The target is a PD(D/E)XK endonuclease domain-containing protein from Streptomyces, possibly represented here by a single domain.

Target sequence: MEKKLSPKARGELTEAIVLAKLIEYGYSVSMPFGDNRRYDMIVDDGRQLHRVQVKTARDGRNAGTIEFNTVSVHPISGRKTRYDGQIEAFVAYHPGNHAFYWAPAAVCTGNVFRLRTAPAKNNQVYGTWLAEPYLLRPVT

Starting minibinder sequence: MEVKTEQKFEGKTLTLRIKIRKDGEDRSFDIRFPGVDSLEDAKKKHAKSFRIALLAIEILAKS

Predicted complex (target, then binder):
């Protein structure tokens, strides 16, 4: 992939990276029909089907944290739209750490989900969760 | 890791079957594209998802 990827192409690359990891980890995936769905794929973990929205995680403001949006943001207007009732989970990829996270939508109550990836003296800096429990795991 | 792909139709659903051999384990995974009459039809109706699937297969093949 060349350095001149459009935002659309970069987003599609992230979705492909996540899809490849899910396949590697043994999940079954179905792709949605049409292009107006609020989820990117349906992921089957052998117990239930999950509507999944793929997100790219970025470095957080605080050292040792990463974060990703849990709303869509219109690229021009900046309008934020939640996914309530439309998805079961986010799957986020952090390129810097090469790490994948599965976050149930039910725990993502704000517009940004923040994860601590390195230890701190306290468990929380205003709305930050420990990252380890949210790491994507192989299907069992 | 060895990755192979197969295509088949089951009714109006195109299935891309991905076969993975790694560390002595065999796994098979299906990506489904419903509501299509042909491969060419799938590429039109599921254009984004088809591109994403092909990229994912390419990533798996390289890893």
């Amino acid at each position: 992939m060349e350095k001149k990827l459009s935002p659309k192409a970069r987003g599609e690359l992230t979705e492909a990276i996540v899809l490849a990891k899910l396949i590697e980890y043994g999940y079954s995936v179905s792709m949605p029909f049409g292009d107006n769905r609020r989820y990117d794929m349906i992921v089957d973990d052998g117990r239930q089907l999950h509507r999944v929205q793929v997100k790219t995680a970025r470095d957080g403001r605080n050292a040792g944290t990463i974060e990703f949006n849990t709303v869509s943001v219109h690229p021009i207007s900046g309008r934020k739209t939640r996914y309530d009732g439309q998805i079961e989970a986010f799957v986020a990829y952090h390129p810097g750490n090469h790490a994948f996270y599965w976050a149930p939508a039910a725990v993502c109550t704000g517009n940004v989900f923040r994860l601590r990836t390195a230890p701190a003296k306290n468990n929380q800096v205003y709305g930050t969760w420990l990252a380890e429990p949210y790491l994507l795991r192989p299907v069992t | 890791m060895e990755v192979k792909t197969e295509q088949k139709f089951e009714g109006k659903t195109l299935t891309l079957r991905i076969k993975i051999r790694k560390d002595g384990e065999d796994r098979s995974f299906d990506i489904r594209f419903p509501g299509v009459d042909s491969l060419e039809d799938a590429k039109k109706k599921h254009a984004k998802s088809f591109r994403i699937a092909l990229l994912a297969i390419e990533i798996l093949a390289k890893s």

All structures and binding outcomes below are predictions drawn from modelled interfaces, not measurements.

## Trial 1: R32L

R32L leaves predicted affinity about level with that of the parent, the best design so far, and is not kept. On the binder's third strand, R32 only grazes target V29, S30 and M31. Leucine rests against S30 and forms backbone hydrogen bonds with V29 and M31, while binder R27 loses its hydrogen bond to the backbone of target I23. The gains and the loss may offset each other.

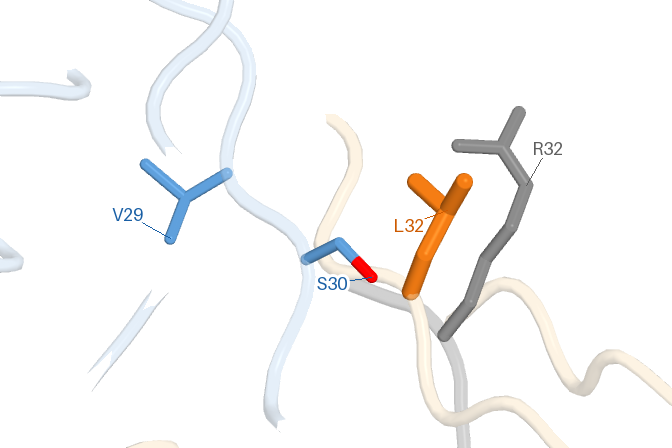
R32L beside target V29 and S30, with the old side chain in gray, the new one in orange and target residues in blue. Each close-up shows one of several predicted models, with close polar atoms joined by dashes; some don't hold up in repeat predictions, and the text doesn't count them.

## Trial 2: R51H and I59A

R51H with I59A, both in the binder's second helix, scores below the parent and is dropped. R51 forms a salt bridge with target E12, despite lying near the like-charged K8, whereas histidine hardly reaches E12. I59 covers target A16, I17 and A20, and alanine retains only a faint contact with A20. Losing either the charge pair or the nonpolar cover could explain the decline.

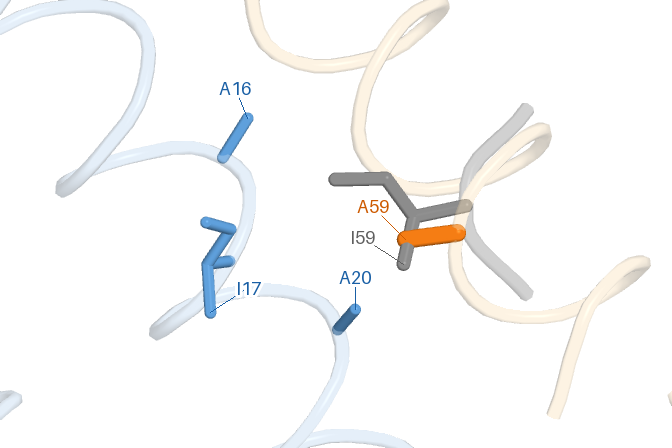
I59A with target A16, I17 and A20.

## Trial 3: R27I

R27I is predicted to be tolerated, with no gain, so the parent stands. From the third strand, R27 hydrogen-bonds to the backbone of target I23 and E24 and lies against E24. Isoleucine has no side-chain donor and makes no lasting contact with the target. The arginine's interactions therefore appear dispensable in this parent.

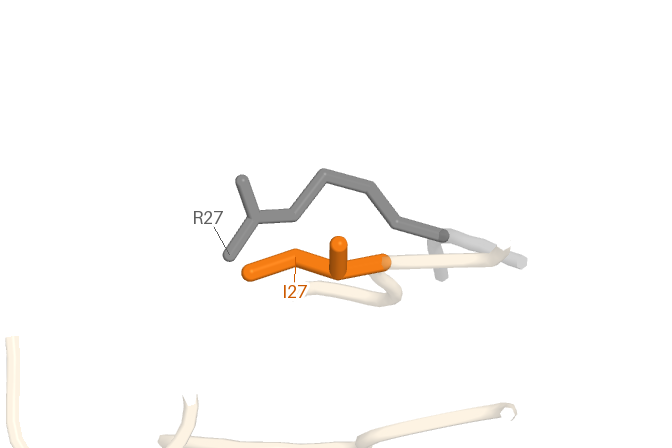
R27I, with the old binder overlaid on the new pose and no target residue near enough to draw.

## Trial 4: H46V and K48Y

Predicted affinity falls sharply with H46V and K48Y, and neither is retained. In the parent, H46 sits in the loop before the second helix and contacts target F33, while K48 lies against target E12 and forms a salt bridge with E15. The variant cannot be placed reliably on the target, so its contacts are unknown. Tyrosine removes a positive charge from an acidic patch, but that cost cannot be separated from the loop change.

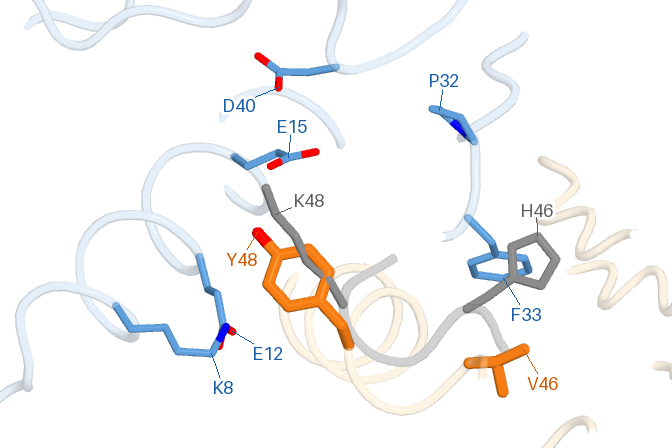
H46V and K48Y with target K8, E12, E15, P32, F33 and D40.

## Trial 5: H46M

H46M is predicted to be severely damaging and is discarded. Methionine does not maintain the histidine's contact with target F33, and the binder shifts so that its A47 and S49 meet F33 instead. Further away, binder R27 loses its hydrogen bonds to the backbone of target I23 and E24, and binder F29 leaves I23. Such distant effects suggest that histidine helps set the loop's shape or the binder's orientation.

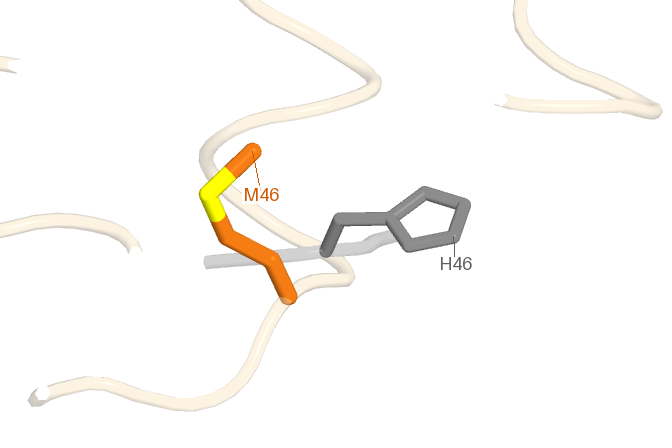
H46M, with the old binder superposed on the new pose and no target residue within drawing range.

## Trial 6: A56Y

With A56Y, predicted affinity is far lower, and the parent is retained. A56, in the second helix, fits against A16, L19 and A20 on the target's helix. Small side chains on both sides let helices approach closely, and there is probably no room for a tyrosine ring. The variant yields no trustworthy pose in which to check this.

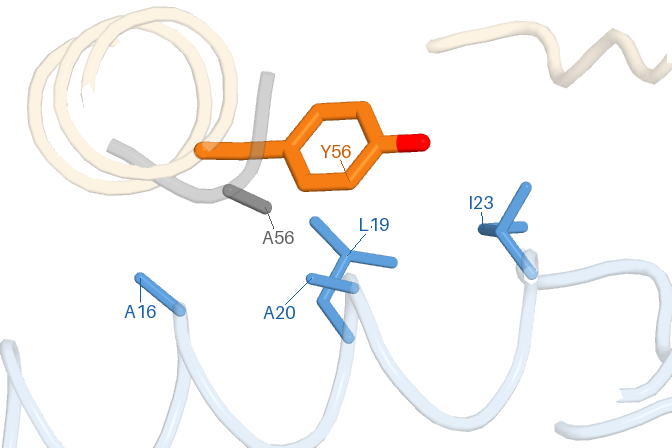
A56Y with target A16, L19, A20 and I23.

## Trial 7: R32I

R32I scores above the parent and replaces it. Isoleucine settles against target S30, which arginine only skims. Along the same strand, binder R27 gains contacts with target I23 and G26, and binder F29 reaches target L19. Leucine also contacted S30 without benefit, so that contact is unlikely to be the whole explanation. Isoleucine is β-branched and favors extended backbones, which may steady the strand where it pairs with the target.

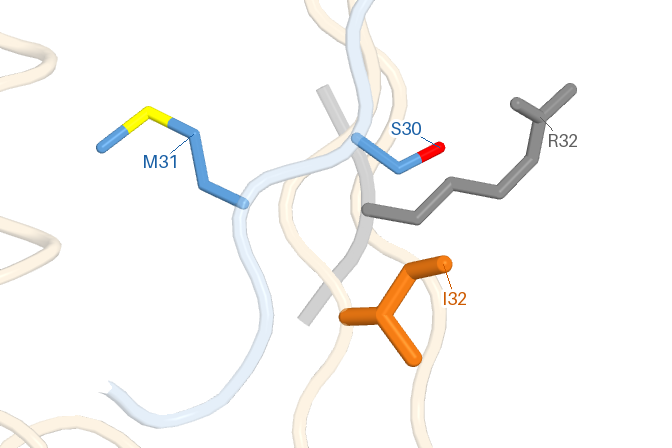
R32I next to target S30 and M31.

## Trial 8: R27E and D30H

Predicted affinity is lower after R27E and D30H, and the pair is set aside. Glutamate gives up the arginine's hydrogen bond to the backbone of target I23 and its contacts with I23 and G26. D30 pairs through its backbone with target V29 and M31, whereas H30 contacts and hydrogen-bonds to target S28.

The strand seems to settle differently, with binder I32 now pairing with V29. Binder F33 and K45 gain contacts with target M31 and F33, respectively, but binder F29 leaves target L19 and binder I52 leaves M31. Since R27I was tolerated, altered strand pairing or a new negative charge near target E24 is a likelier cause than loss of the arginine alone.

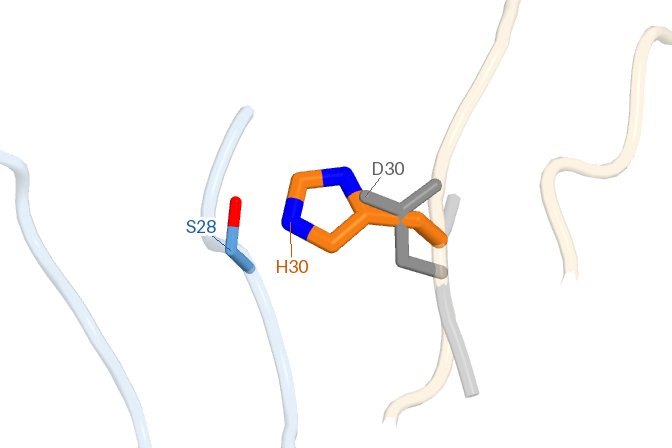
D30H near target S28, with the old binder overlaid on the new pose.

## Trial 9: L55Y and A56L

The combination of L55Y and A56L scores far below the parent and is not adopted. Y55 keeps the leucine's contacts with target L13 and A16 and adds E12. L56 touches target L19, A20 and I23 but loses the alanine's contact with A16. Meanwhile, binder D30 loses its backbone hydrogen bonds to target V29 and M31, and binder F29 loses target L19. Added bulk between the helices may pry the strands apart, consistent with A56Y, although neither substitution is isolated here.

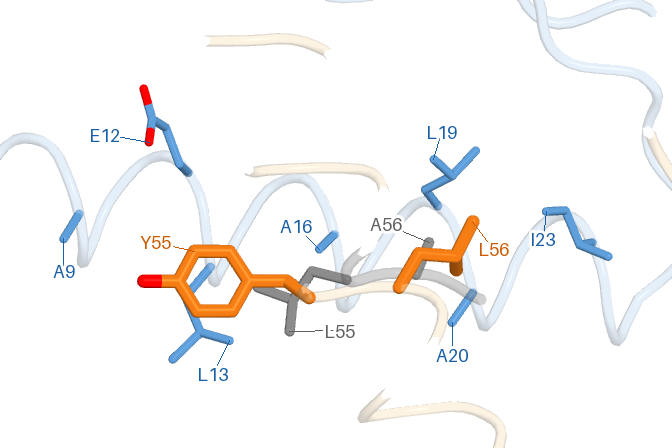
L55Y and A56L with target A9, E12, L13, A16, L19, A20 and I23.

## Trial 10: I32V

Predicted affinity hardly moves with I32V, and isoleucine stays. Valine lacks the contact with target S30, which binder D30 picks up, and it forms backbone hydrogen bonds with target M31 and F33. Valine is also β-branched, so the result supports the idea that strand preference matters more here than side-chain reach.

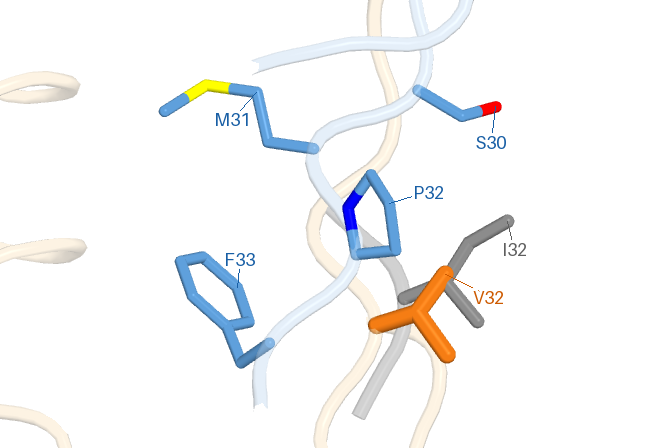
I32V alongside target S30, M31, P32 and F33.

## Trial 11: L55A

L55A scores about the same as the parent and is not carried forward. Leucine lies against target L13 and A16, while alanine merely brushes A16. Binder R51 also ceases to sit near the like-charged target K8. Either the leucine contributes little, or reduced repulsion compensates for its removal.

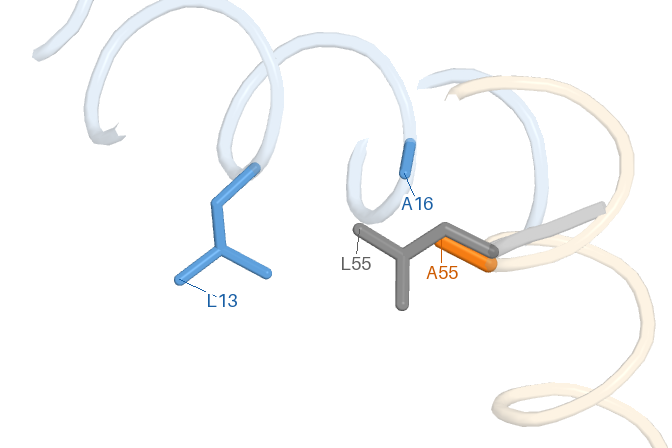
L55A with target L13 and A16.

## Trial 12: K48R and L60F

Predicted affinity rises with K48R and L60F, and this variant becomes the parent. K48 forms a salt bridge with target E15 alone, whereas the broader guanidinium group of R48 engages both E12 and E15. Near the helix's other end, F60 lies against target I23 and E24, where leucine met A20 and I23. Binder D30 gains contact with target S30, and binder H46 loses target F33. Better charge pairing and a larger nonpolar surface are both plausible contributors, and neither can be credited individually.

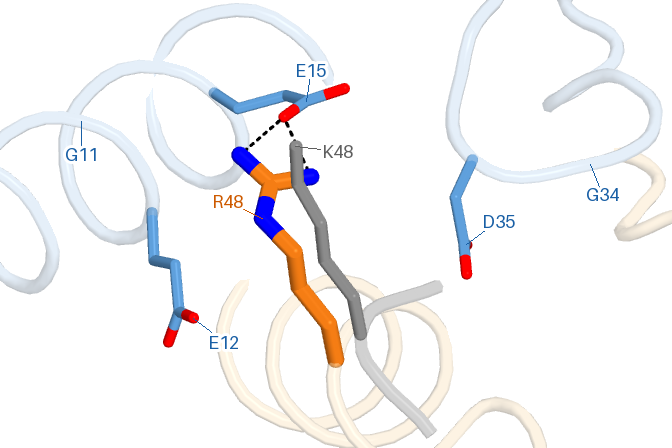
K48R with target G11, E12, E15, G34 and D35.

## Trial 13: I52P and A56F

Together, I52P and A56F are predicted to be highly damaging, and the parent is unchanged. I52 spans E12, E15 and A16 on the target's helix and M31 on its strand, while A56 nestles against target A16 and L19. No dependable pose emerges for the variant. Proline may disrupt the binder's helix, and phenylalanine probably crowds the space that alanine fills; either could suffice.

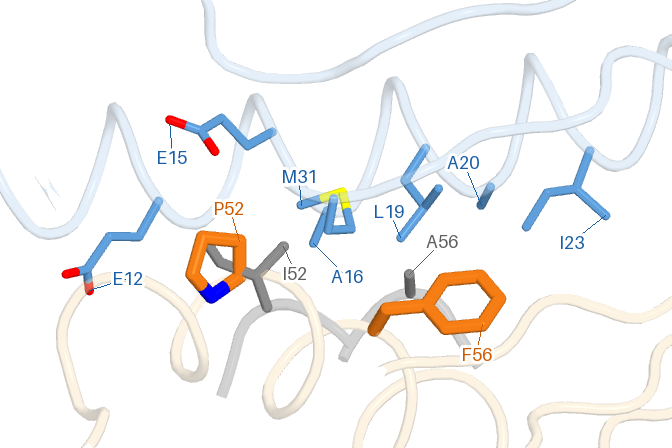
I52P and A56F with target E12, E15, A16, L19, A20, I23 and M31.

## Trial 14: S28H and S49M

S28H with S49M is predicted to be advantageous, and both pass into the new parent. On the third strand, serine only skims target I23, Y27 and V29, and histidine adds just a glancing contact with target S28. In the second helix, S49 has no persistent partner in the parent, whereas M49 reaches target M31 and F33. Binder H46 regains target F33, and binder I52 releases M31. A flexible, nonpolar methionine suits this hydrophobic patch and is the more evident explanation, but it is not tested alone.

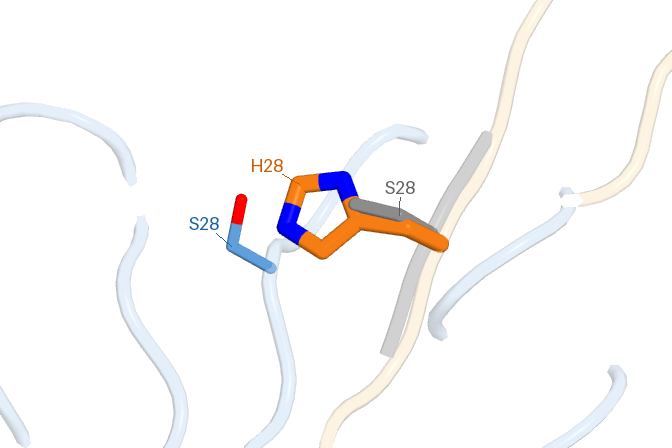
S28H near target S28.

## Trial 15: I32V and A56V

Predicted affinity falls steeply with I32V and A56V, so both are left behind. V56 contacts target A16 and L19, as alanine does. V32, however, lacks the backbone hydrogen bonds that I32 makes with target M31 and F33 in this parent, and only grazes F33. Binder D30 loses its backbone bond to target V29 and its contact with S30, and binder R27 no longer rests on target I23.

New contacts from binder M1 and K22 to target E24, the latter a salt bridge, and from binder F60 to target A20 do not compensate. Because I32V was tolerated in an earlier parent, A56V is the likelier cause. Even a modest enlargement here may displace the neighboring strand.

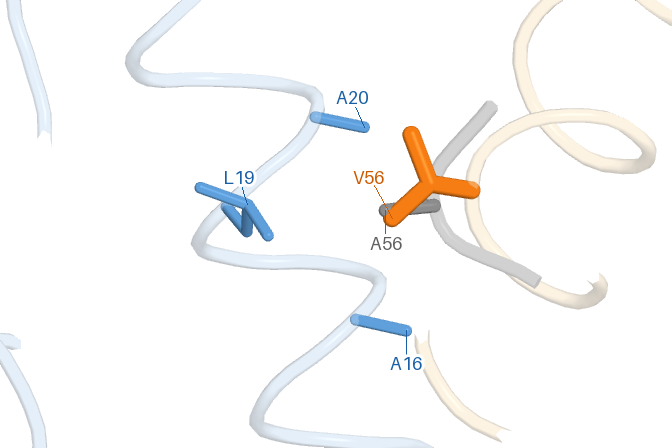
A56V with target A16, L19 and A20.

## Trial 16: H46V

On its own, H46V scores far below the parent and is dropped. Histidine contacts target F33, and with valine the complex has no reliable pose. This substitution could thus account for the outcome of trial 4, leaving the effect of K48Y unknown. The F33 contact does not fully explain the sensitivity, since trial 12 improved while losing it. With methionine also poorly tolerated, a role for histidine in shaping the loop is plausible.

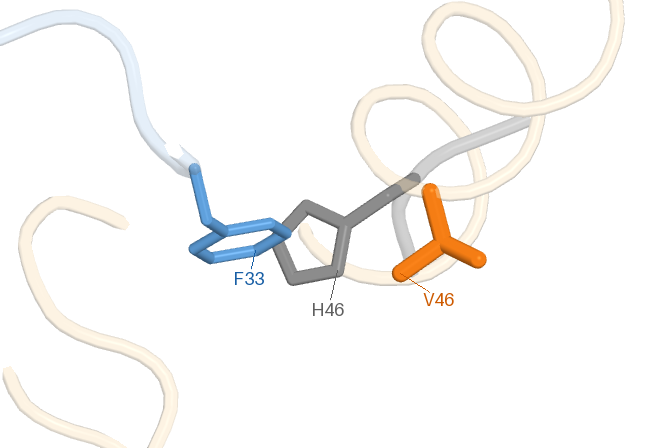
H46V beside target F33.

## Trial 17: S63H

Predicted affinity is essentially unchanged by S63H, and serine is kept. At the binder's C-terminus, histidine lies against target E24, which serine scarcely reaches. A contact made by a terminal, probably mobile residue seems to add little.

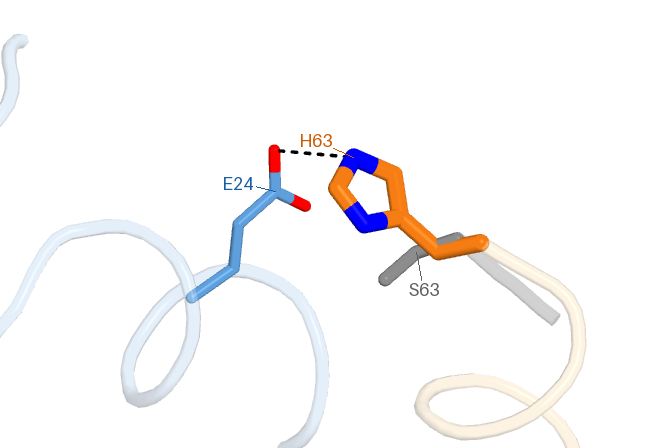
S63H next to target E24.

## Trial 18: F29L and I52Y

F29L and I52Y give a much lower predicted affinity and are not retained. In the parent, F29 links L19 and I23 on the target's helix with V29 on its strand, and I52 lies against target E12, E15 and A16. The variant's placement is too uncertain to assign contacts. Leucine may underfill the first site, or tyrosine may overfill the second.

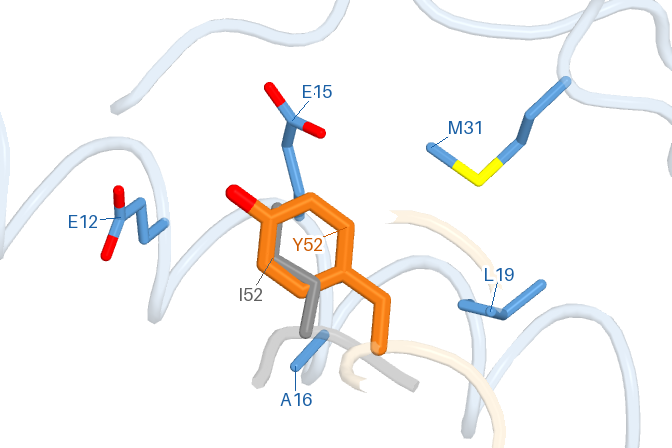
I52Y with target E12, E15, A16, L19 and M31.

## Final design

The best design is the one from trial 14, carrying S28H, R32I, K48R, S49M and L60F. Its predicted affinity is far higher than that of the starting design, and its interface is modelled with confidence.

Final sequence: MEVKTEQKFEGKTLTLRIKIRKDGEDRHFDIIFPGVDSLEDAKKKHARMFRIALLAIEIFAKS

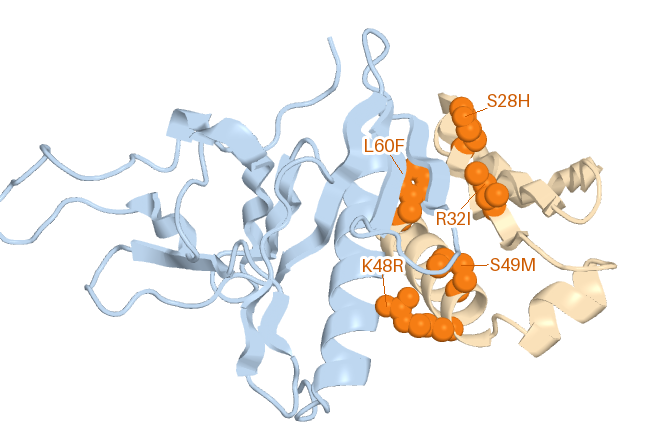
The whole final complex, with the target in pale blue, the binder in pale orange and side chains that differ from the start as orange spheres.

## What the predictions favor

The predictions favor a binder that lays a helix against the target's E12–E24 helix and pairs a strand with target V29–F33. On the binder strand, positions 30 and 32 supply backbone hydrogen bonds, with a β-branched residue preferred at 32. F29 occupies the nonpolar site formed by target L19, I23 and V29.

On the binder helix, the clearest preference is for alanine at 56, opposite target A16 and L19. Every variant with a larger residue there scores far below its parent, although only tyrosine is tested alone. The favored design surrounds this alanine with I52, I59 and F60, sets R48 and R51 against target E12 and E15, and places M49 on target M31 and F33. Support for these choices, and for F29, comes from paired substitutions and is less certain. Histidine is strongly preferred to valine or methionine at loop position 46, while binder positions 27, 55 and 63 each tolerate a substitution.

The predictions argue against adding bulk between the helices, replacing H46 with an aliphatic residue or disturbing the strand pairing. They also suggest avoiding proline within the binder helix and preserving the positive charge that faces the target's glutamates.